Client: The target is an NTF2 domain-containing protein from Mesangiospermae.

Target sequence: MEEHVEMVGRAFVDHYYHLFDKDRAALSSLYQQTSMLTFEGQKIVGVEEISSKLNQLPFDQCQHEVSTIDSQPSSCTGGIMVFVSGSLQLPGEEHHLRFSQMFHLIPTPQGSFYVQNDIFRLNYG

Starting minibinder: SRAERRREYRRVERIYEGRLAAYGEIFRRRLAAGELSEDDIGRYKLLFRVLRKSKALALAPYQ

This is the structural model for those sequences.
Amino acid sequence: MEEHVEMVGRAFVDHYYHLFDKDRAALSSLYQQTSMLTFEGQKIVGVEEISSKLNQLPFDQCQHEVSTIDSQPSSCTGGIMVFVSGSLQLPGEEHHLRFSQMFHLIPTPQGSFYVQNDIFRLNYG
Amino acid sequence: SRAERRREYRRVERIYEGRLAAYGEIFRRRLAAGELSEDDIGRYKLLFRVLRKSKALALAPYQ
């Protein structure tokens, strides 16, 4: 059901960036040992490594503003691909960064989702 | 080992330098073509500052 996939994708994106902007340490609960994050081409695998990377980024007290979300089912049972575009505001900076991010979400037995793949890039070119 | 740290340092360094070079080429081309407002220039400068800081933080464990 495409309406369900869109609703799940939007809810996940809202939750993810809320945690990122307000409680970044809590993001570790969204990843698993097989999860991969790519940040500007740097590939990072595993919950501890991904959590460490996210918390060291120079994005303290940032504000994500989502412009568009596209969601579609993946070939995995219940899997959802989510593509985000938007802007990132940093405290004390007049200008905003633009970003794109892709999530591949896999359902958990508890009825939630975890991030199997995550690709983030800052973009202005 | 020291050799392994140095290899990882160069690998990570090349990744970030590649991104900085790609955005730098685009910025220089558009600037030379008169395509960028002062606001656009400010956004590129912020991008470069953040990517350079991200690079430094990514490399620190391998120093």
């Amino acid at each position: 059901m495409e309406e369900h996939v869109e609703m799940v994708g939007r809810a996940f994106v809202d939750h993810y960036y809320h945690l990122f902007d307000k409680d970044r340490a809590a993001l570790s609960s969204l990843y698993q040992q097989t999860s991969m994050l790519t940040f500007e081409g740097q590939k990072i695998v595993g919950v501890e490594e991904i959590s460490s990377k996210l918390n060291q980024l120079p994005f303290d007290q940032c504000q994500h503003e989502v412009s568009t979300i596209d969601s579609q089912p993946s070939s995995c049972t219940g899997g959802i691909m989510v593509f985000v575009s938007g802007s990132l505001q940093l405290p004390g900076e007049e200008h905003h960064l633009r970003f794109s991010q892709m999530f591949h979400l896999i359902p958990t037995p508890q009825g939630s989702f975890y991030v199997q793949n995550d690709i983030f890039r800052l973009n202005y070119g | 080992s020291r050799a392994e740290r140095r290899r990882e340092y160069r690998r990570v360094e090349r990744i970030y330098e590649g991104r900085l070079a790609a955005y730098g080429e685009i910025f220089r081309r558009r600037l030379a073509a008169g395509e960028l407002s002062e606001d656009d220039i400010g956004r590129y400068k912020l991008l470069f500052r953040v990517l350079r800081k991200s690079k430094a933080l990514a490399l620190a464990p391998y120093q």

Consultant: Nothing here is measured; the structures and outcomes alike are computed predictions.

Client: Characterise the effect of the binder mutations R19L/G42I on binding.

Consultant: Predicted binding suffers badly, and no reliable bound structure emerges. The binder's Arg19 forms a salt bridge with target Glu40 and hydrogen-bonds to its backbone. A leucine side chain can do neither, which may explain the loss, though Ile42 also adds bulk near target His95.

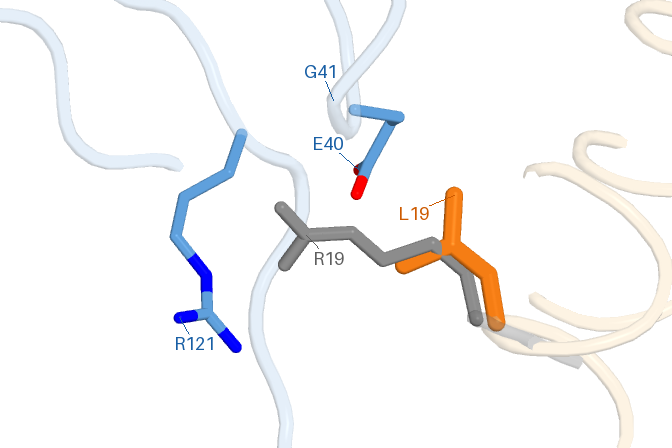
R19L laid onto the starting pose, with the old side chain gray, the new one orange, and target Glu40, Gly41 and Arg121 blue. Only one of the repeated predictions is pictured each time, with dashes for its possible hydrogen bonds; the text goes by what most predictions agree on, which may be fewer bonds.

Client: What's the binding verdict on R19Y/G42V?

Consultant: Much weaker predicted binding, again without a dependable pose. Tyrosine may be a poor fit for the polar spot at target Glu40, but valine at binder position 42, a weak helix former, could share the blame.

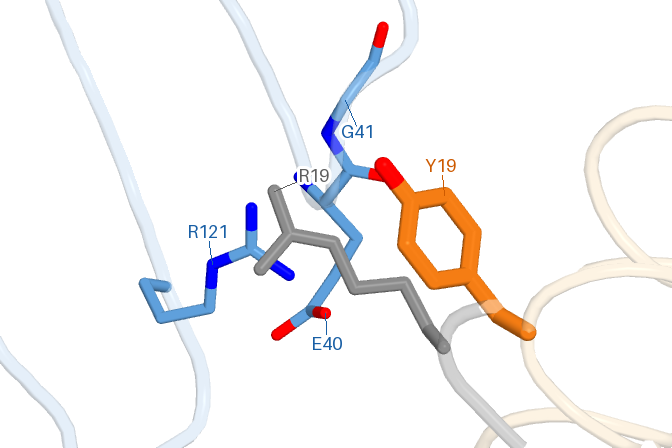
R19Y beside target Glu40, Gly41 and Arg121.

Client: Suppose someone swaps in G42S/L51Q. Is that an upgrade?

Consultant: No, a large predicted downgrade, with the binder's placement uncertain. Its Leu51 rests against target Glu40 and Leu122, and polar glutamine may spoil that packing. The effect of serine cannot be separated out.

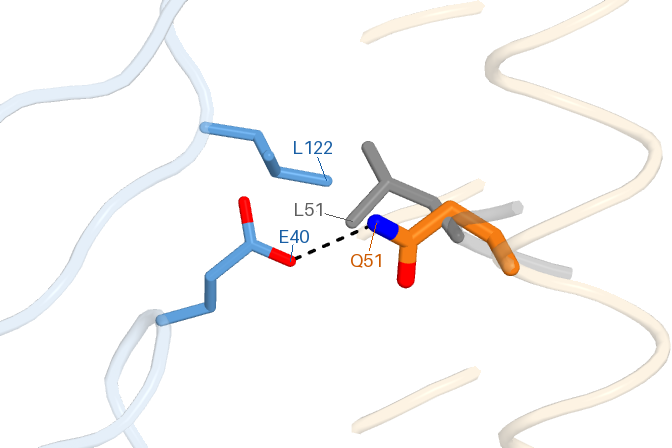
L51Q with target Glu40 and Leu122.

Client: How does R19N/I26V affect binding?

Consultant: Predicted binding improves, and this variant becomes the working design. Binder Asn19 gives up the salt bridge but keeps the hydrogen bond to target Glu40's backbone. It also hydrogen-bonds to target Arg121, where arginine had put like charges together, so relief of repulsion is a plausible benefit. Meanwhile, binder residue 26 shifts from target Gly125 to Tyr124, and binder Tyr23 gains a hydrogen bond to Glu40. Either mutation could contribute.

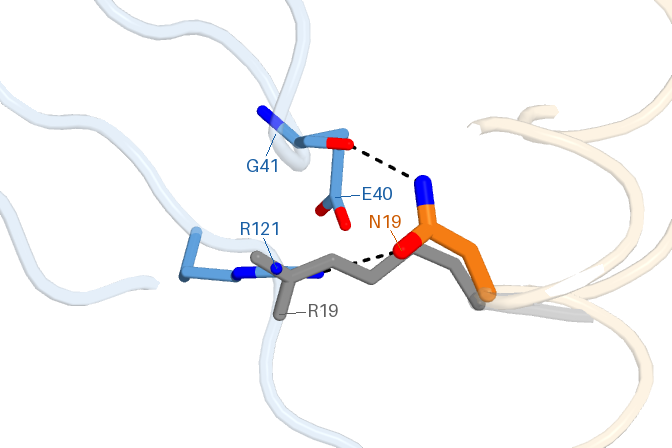
R19N with target Glu40, Gly41 and Arg121.

Client: What's the verdict on L46Q/A58R?

Consultant: Far weaker binding is predicted, with no trustworthy pose. Binder Leu46 lies against target Glu93, His95 and Leu97, and glutamine probably offers too little nonpolar surface there. Replacing the binder's small Ala58 with arginine could also bring positive charge near target Lys53.

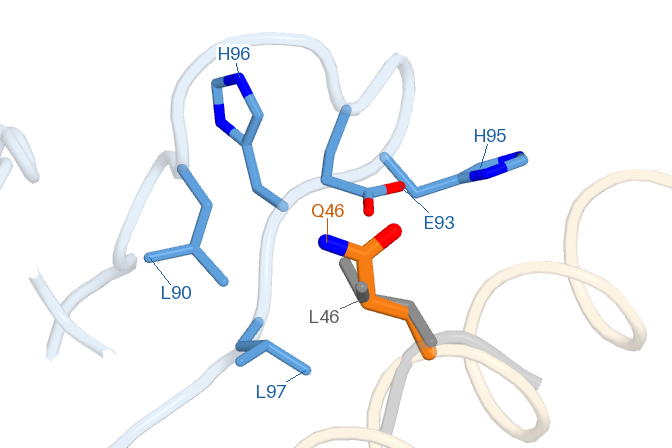
L46Q laid onto the working design's pose, with target Leu90, Glu93, His95, His96 and Leu97.

Client: Would S54L/L57S be an upgrade?

Consultant: Yes, a predicted upgrade, and both mutations join the working design. Binder Ser54 only grazes target Phe39 and Pro58, whereas leucine settles against both and reaches Phe59, a natural match for this hydrophobic patch. Binder residue 57 trades contact with Pro58 for a hydrogen bond to target Gln56's backbone. Together these apparently outweigh some contacts lost between the binder's first helix and target Phe39 and Glu40.

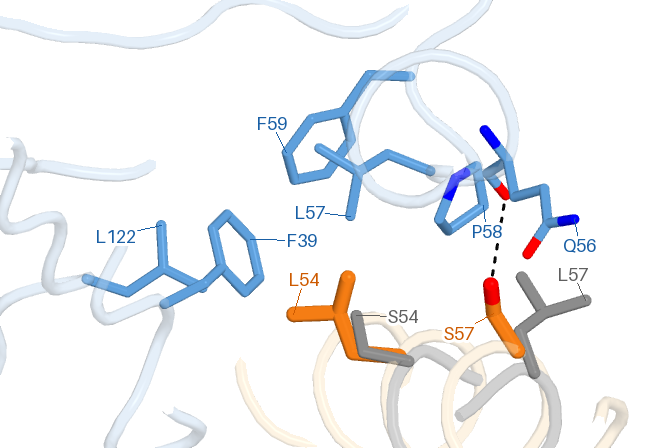
S54L/L57S with target Phe39, Gln56, Pro58 and Phe59.

Client: Characterise the effect of R49H/A58D.

Consultant: Modelled binding suffers greatly. Binder Arg49's salt bridge to target Glu93 disappears, as the shorter histidine scarcely reaches it. Binder Asp58 makes a new salt bridge with target Lys53, but binder Tyr16 loses its hydrogen bond and packing with target Gln42. The new charge pair seems unable to repay those losses.

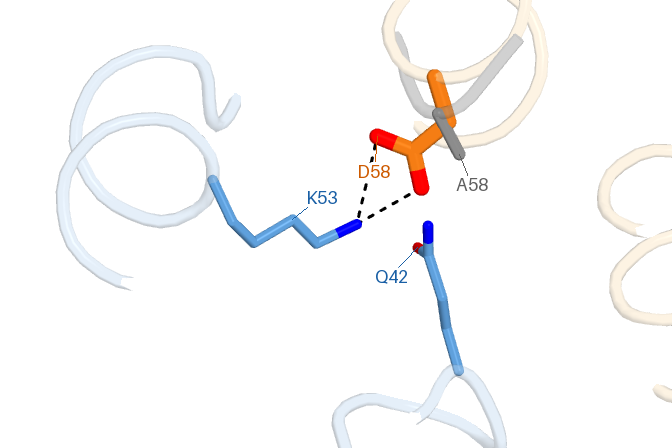
A58D beside target Gln42 and Lys53.

Client: What's the binding verdict on Y23A/L46F?

Consultant: Stronger predicted binding, so the working design takes both. Binder Phe46 keeps leucine's contacts with target Glu93, His95, His96 and Leu97 and adds Leu90. Binder Ala23 forfeits tyrosine's hydrogen bond to target Leu122's backbone but still touches target Tyr124. That ring now also meets binder Ala22 and Leu51, while losing binder Arg43. Removing bulk may let it sit more snugly between the helices.

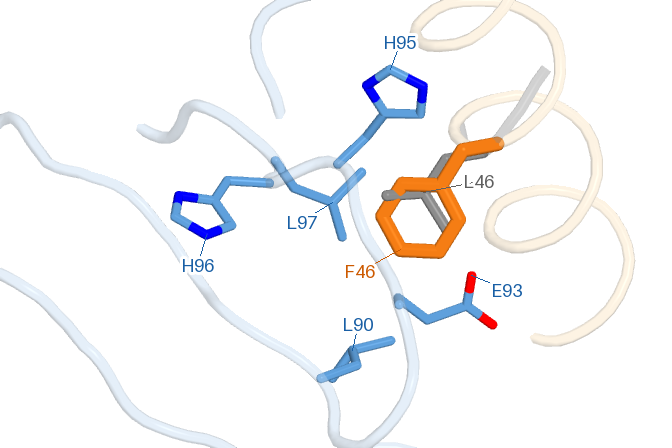
L46F among target Leu90, Glu93, His95, His96 and Leu97.

Client: Suppose D39N/S57N goes in. An upgrade?

Consultant: No, more of a wash in the predictions, so the working design stays. Binder Asn39 removes a negative charge near target Glu94. Binder Asn57 keeps the hydrogen bond to target Gln56's backbone and adds contact with Pro58, while binder Phe46 loses target His96. Both mutated positions appear tolerant.

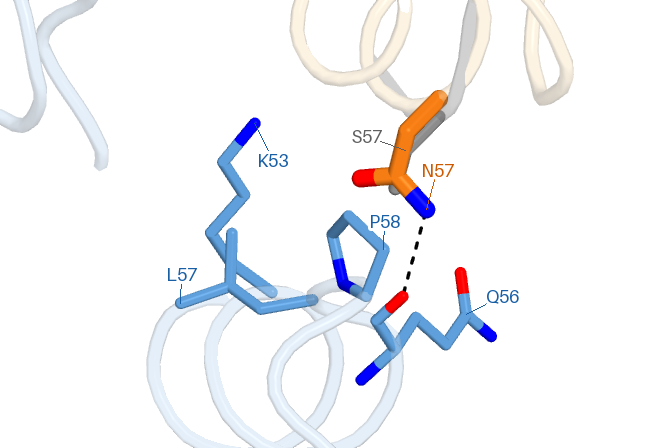
S57N with target Lys53, Gln56, Leu57 and Pro58.

Client: What does Y44F/F46L do to binding?

Consultant: Predicted binding is essentially unaltered, and neither is kept. Without the hydroxyl, binder Phe44 cannot hydrogen-bond to target Tyr124's backbone, but it lies against Tyr124 and Gly125. Binder Leu46 lets go of target Leu90 and His96, while new contacts appear elsewhere. That leucine serves here suggests Y23A matters more to the earlier gain.

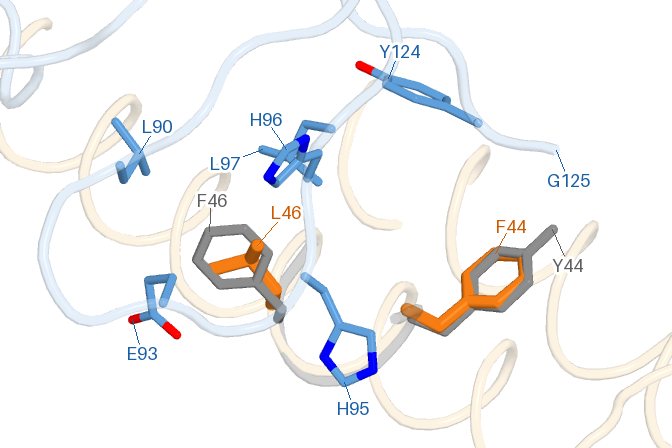
Y44F/F46L with target Leu90, His95, Leu97, Tyr124 and Gly125.

Client: And the verdict on A23Y/Y44F?

Consultant: Weaker predicted binding. Binder Tyr23 recovers its hydrogen bond to target Leu122, but binder Ala22 and Leu51 lose contact with target Tyr124, and Phe44 again lacks its hydrogen bond. Since Y44F is tolerated in the previous variant, bulk at position 23 is the likelier cause. An extra hydrogen bond may not be worth disturbed packing.

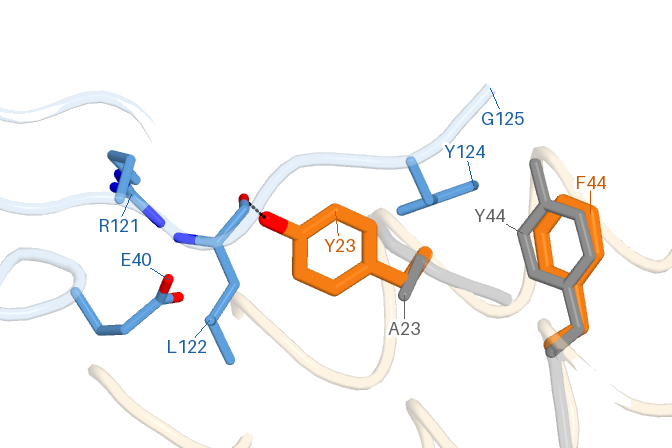
A23Y/Y44F with target Glu40, Arg121, Leu122, Tyr124 and Gly125.

Client: Would swapping in D39H/L51V be an upgrade?

Consultant: No, a predicted wash, and it is not carried forward. Binder His39 exchanges a like-charge approach to target Glu94 for contact with His95, while the shorter binder Val51 only brushes target Leu122 and Tyr124. The gain and loss may cancel, or both may be small.

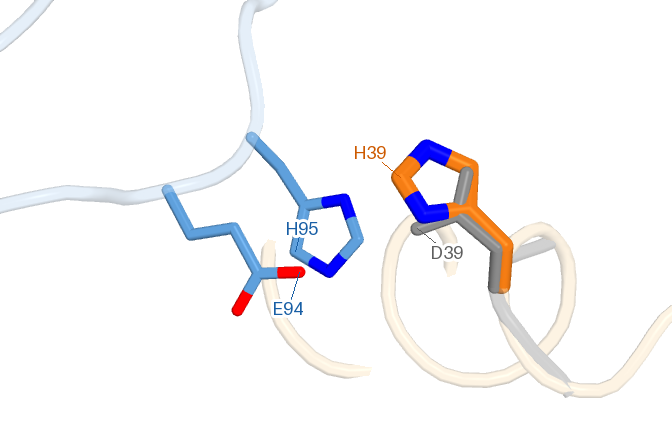
D39H beside target Glu94 and His95.

Client: Characterise the effect of G42E/F46L.

Consultant: Computed binding is about unchanged, so the working design stands. Binder Glu42 leans on target His95, which glycine hardly reaches, and binder Leu46 again gives up target Leu90 and His96. Position 42 can evidently hold a side chain, so the earlier collapses are unlikely to reflect a strict need for glycine.

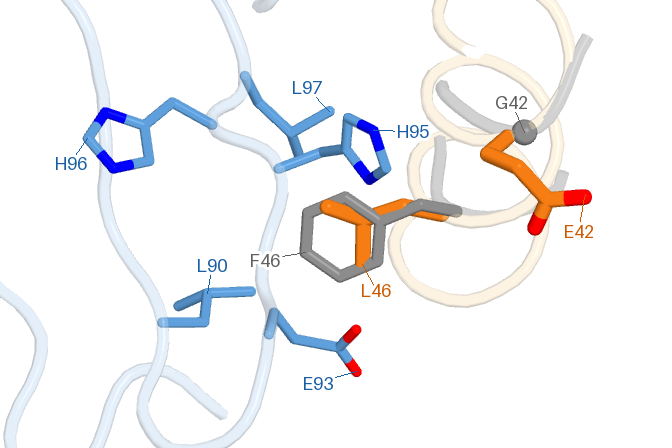
G42E/F46L with target Leu90, Glu93, His95, His96 and Leu97.

Client: What's the verdict on V26L/F46N?

Consultant: Much weaker predicted binding, with no convincing bound arrangement. Small, polar asparagine is a poor substitute for binder Phe46 against target Leu90, His95 and Leu97, echoing the variant with glutamine there. Enlarging binder Val26 might also crowd target Tyr124.

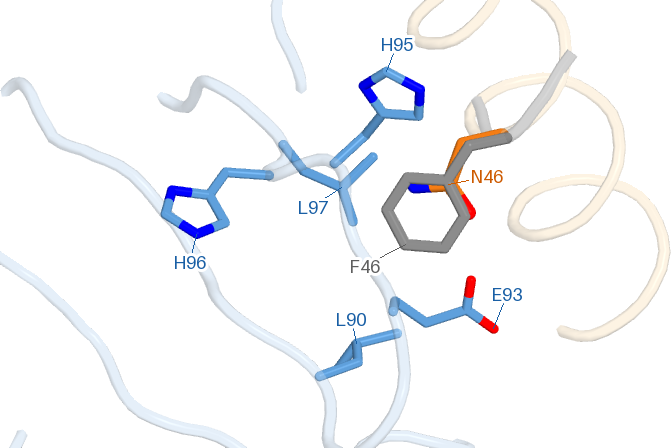
F46N laid onto the working design's pose, with target Leu90, Glu93, His95, His96 and Leu97.

Client: Suppose someone tries V50I/L51I. Is that an upgrade?

Consultant: No, the prediction comes out about even, and neither is adopted. Binder Ile50 keeps valine's contact with target Leu97 and adds Leu90, while binder Ile51 meets target Tyr124 as leucine does. These positions seem to accept similar hydrophobic shapes.

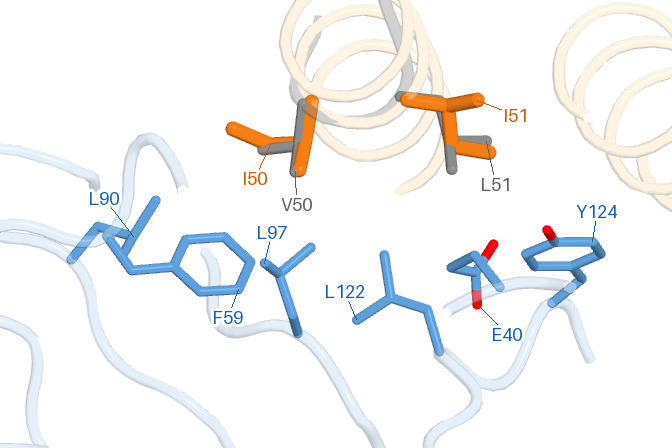
V50I/L51I with target Phe59, Leu90, Leu97, Leu122 and Tyr124.

Client: How does D39N/K53L affect binding?

Consultant: Expected binding stays about the same, and the working design is unchanged. Binder Asn39 again removes the charge near target Glu94, while binder Leu53 mostly loses lysine's contact with target Pro58. With no variant at position 39 bringing a gain, that repulsion is probably minor.

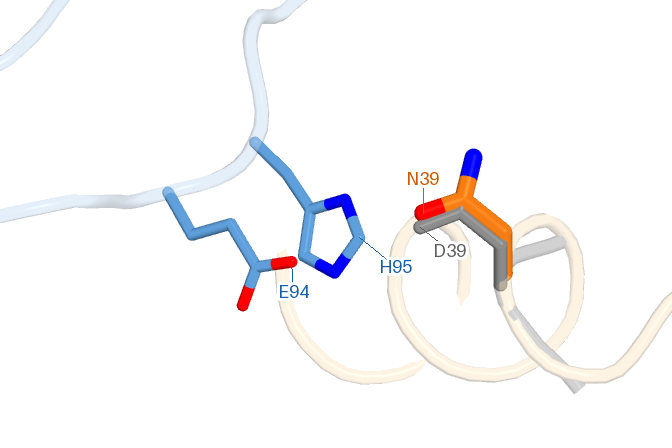
D39N beside target Glu94 and His95.

Client: What's the binding verdict on L47Y/L51P?

Consultant: Far weaker predicted binding, and the binder cannot be placed reliably. Its Leu47 and Leu51 both press against target Tyr124. Tyrosine may overfill that space, and proline, lacking a backbone amide hydrogen, probably disrupts the second helix. Either could be responsible.

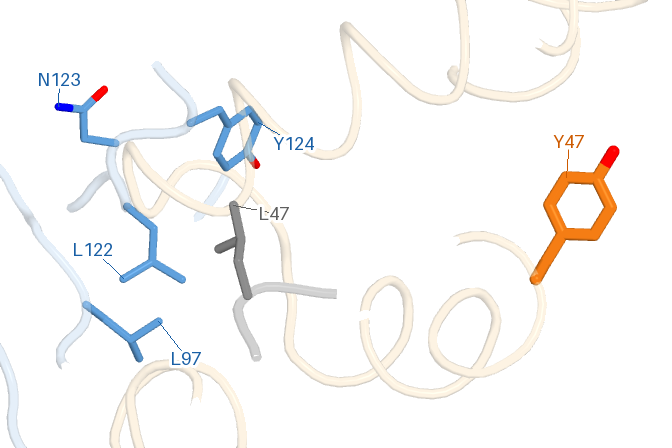
L47Y laid onto the working design's pose, with target Leu97, Leu122, Asn123 and Tyr124.

Client: Which design comes out best overall?

Consultant: The working design carrying R19N/Y23A/I26V/L46F/S54L/L57S. Its interface is confidently modelled, and its predicted binding is far better than the starting design's.

Final sequence: SRAERRREYRRVERIYEGNLAAAGEVFRRRLAAGELSEDDIGRYKFLFRVLRKLKASALAPYQ

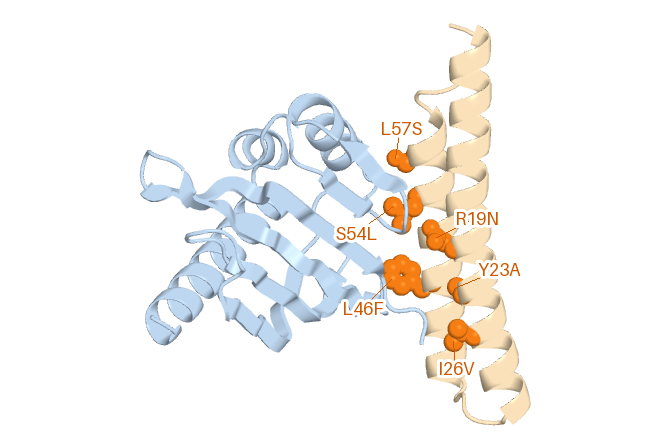
The final complex, with the target pale blue, the binder pale orange and the side chains that differ from the start as orange spheres.

Client: So what does this target want from a binder?

Consultant: Because the mutations come in pairs, individual preferences are inferred. The predictions favor hydrophobic side chains along the binder's second helix: leucine or phenylalanine at 46 against target His95 and Leu97, valine or isoleucine at 50 beside it, and leucine at 54 against target Phe39, Pro58 and Phe59. Around target Tyr124, they favor small alanines at binder positions 22 and 23, aliphatic residues at 26, 47 and 51, and an aromatic ring at 44.

Among polar contacts, they favor a neutral hydrogen-bonding residue, asparagine, at binder position 19 between target Glu40 and Arg121, and serine or asparagine at 57 by target Gln56. They also support keeping binder Tyr16 against target Gln42 and Lys53, and binder Arg49 paired with target Glu93. Binder positions 39 and 53 look forgiving. The predictions argue against leucine or tyrosine at 19, a bulky ring at 23, polar amides at 46 or 51, and proline within the second helix, and suggest caution with tyrosine at 47 or a charge at 58.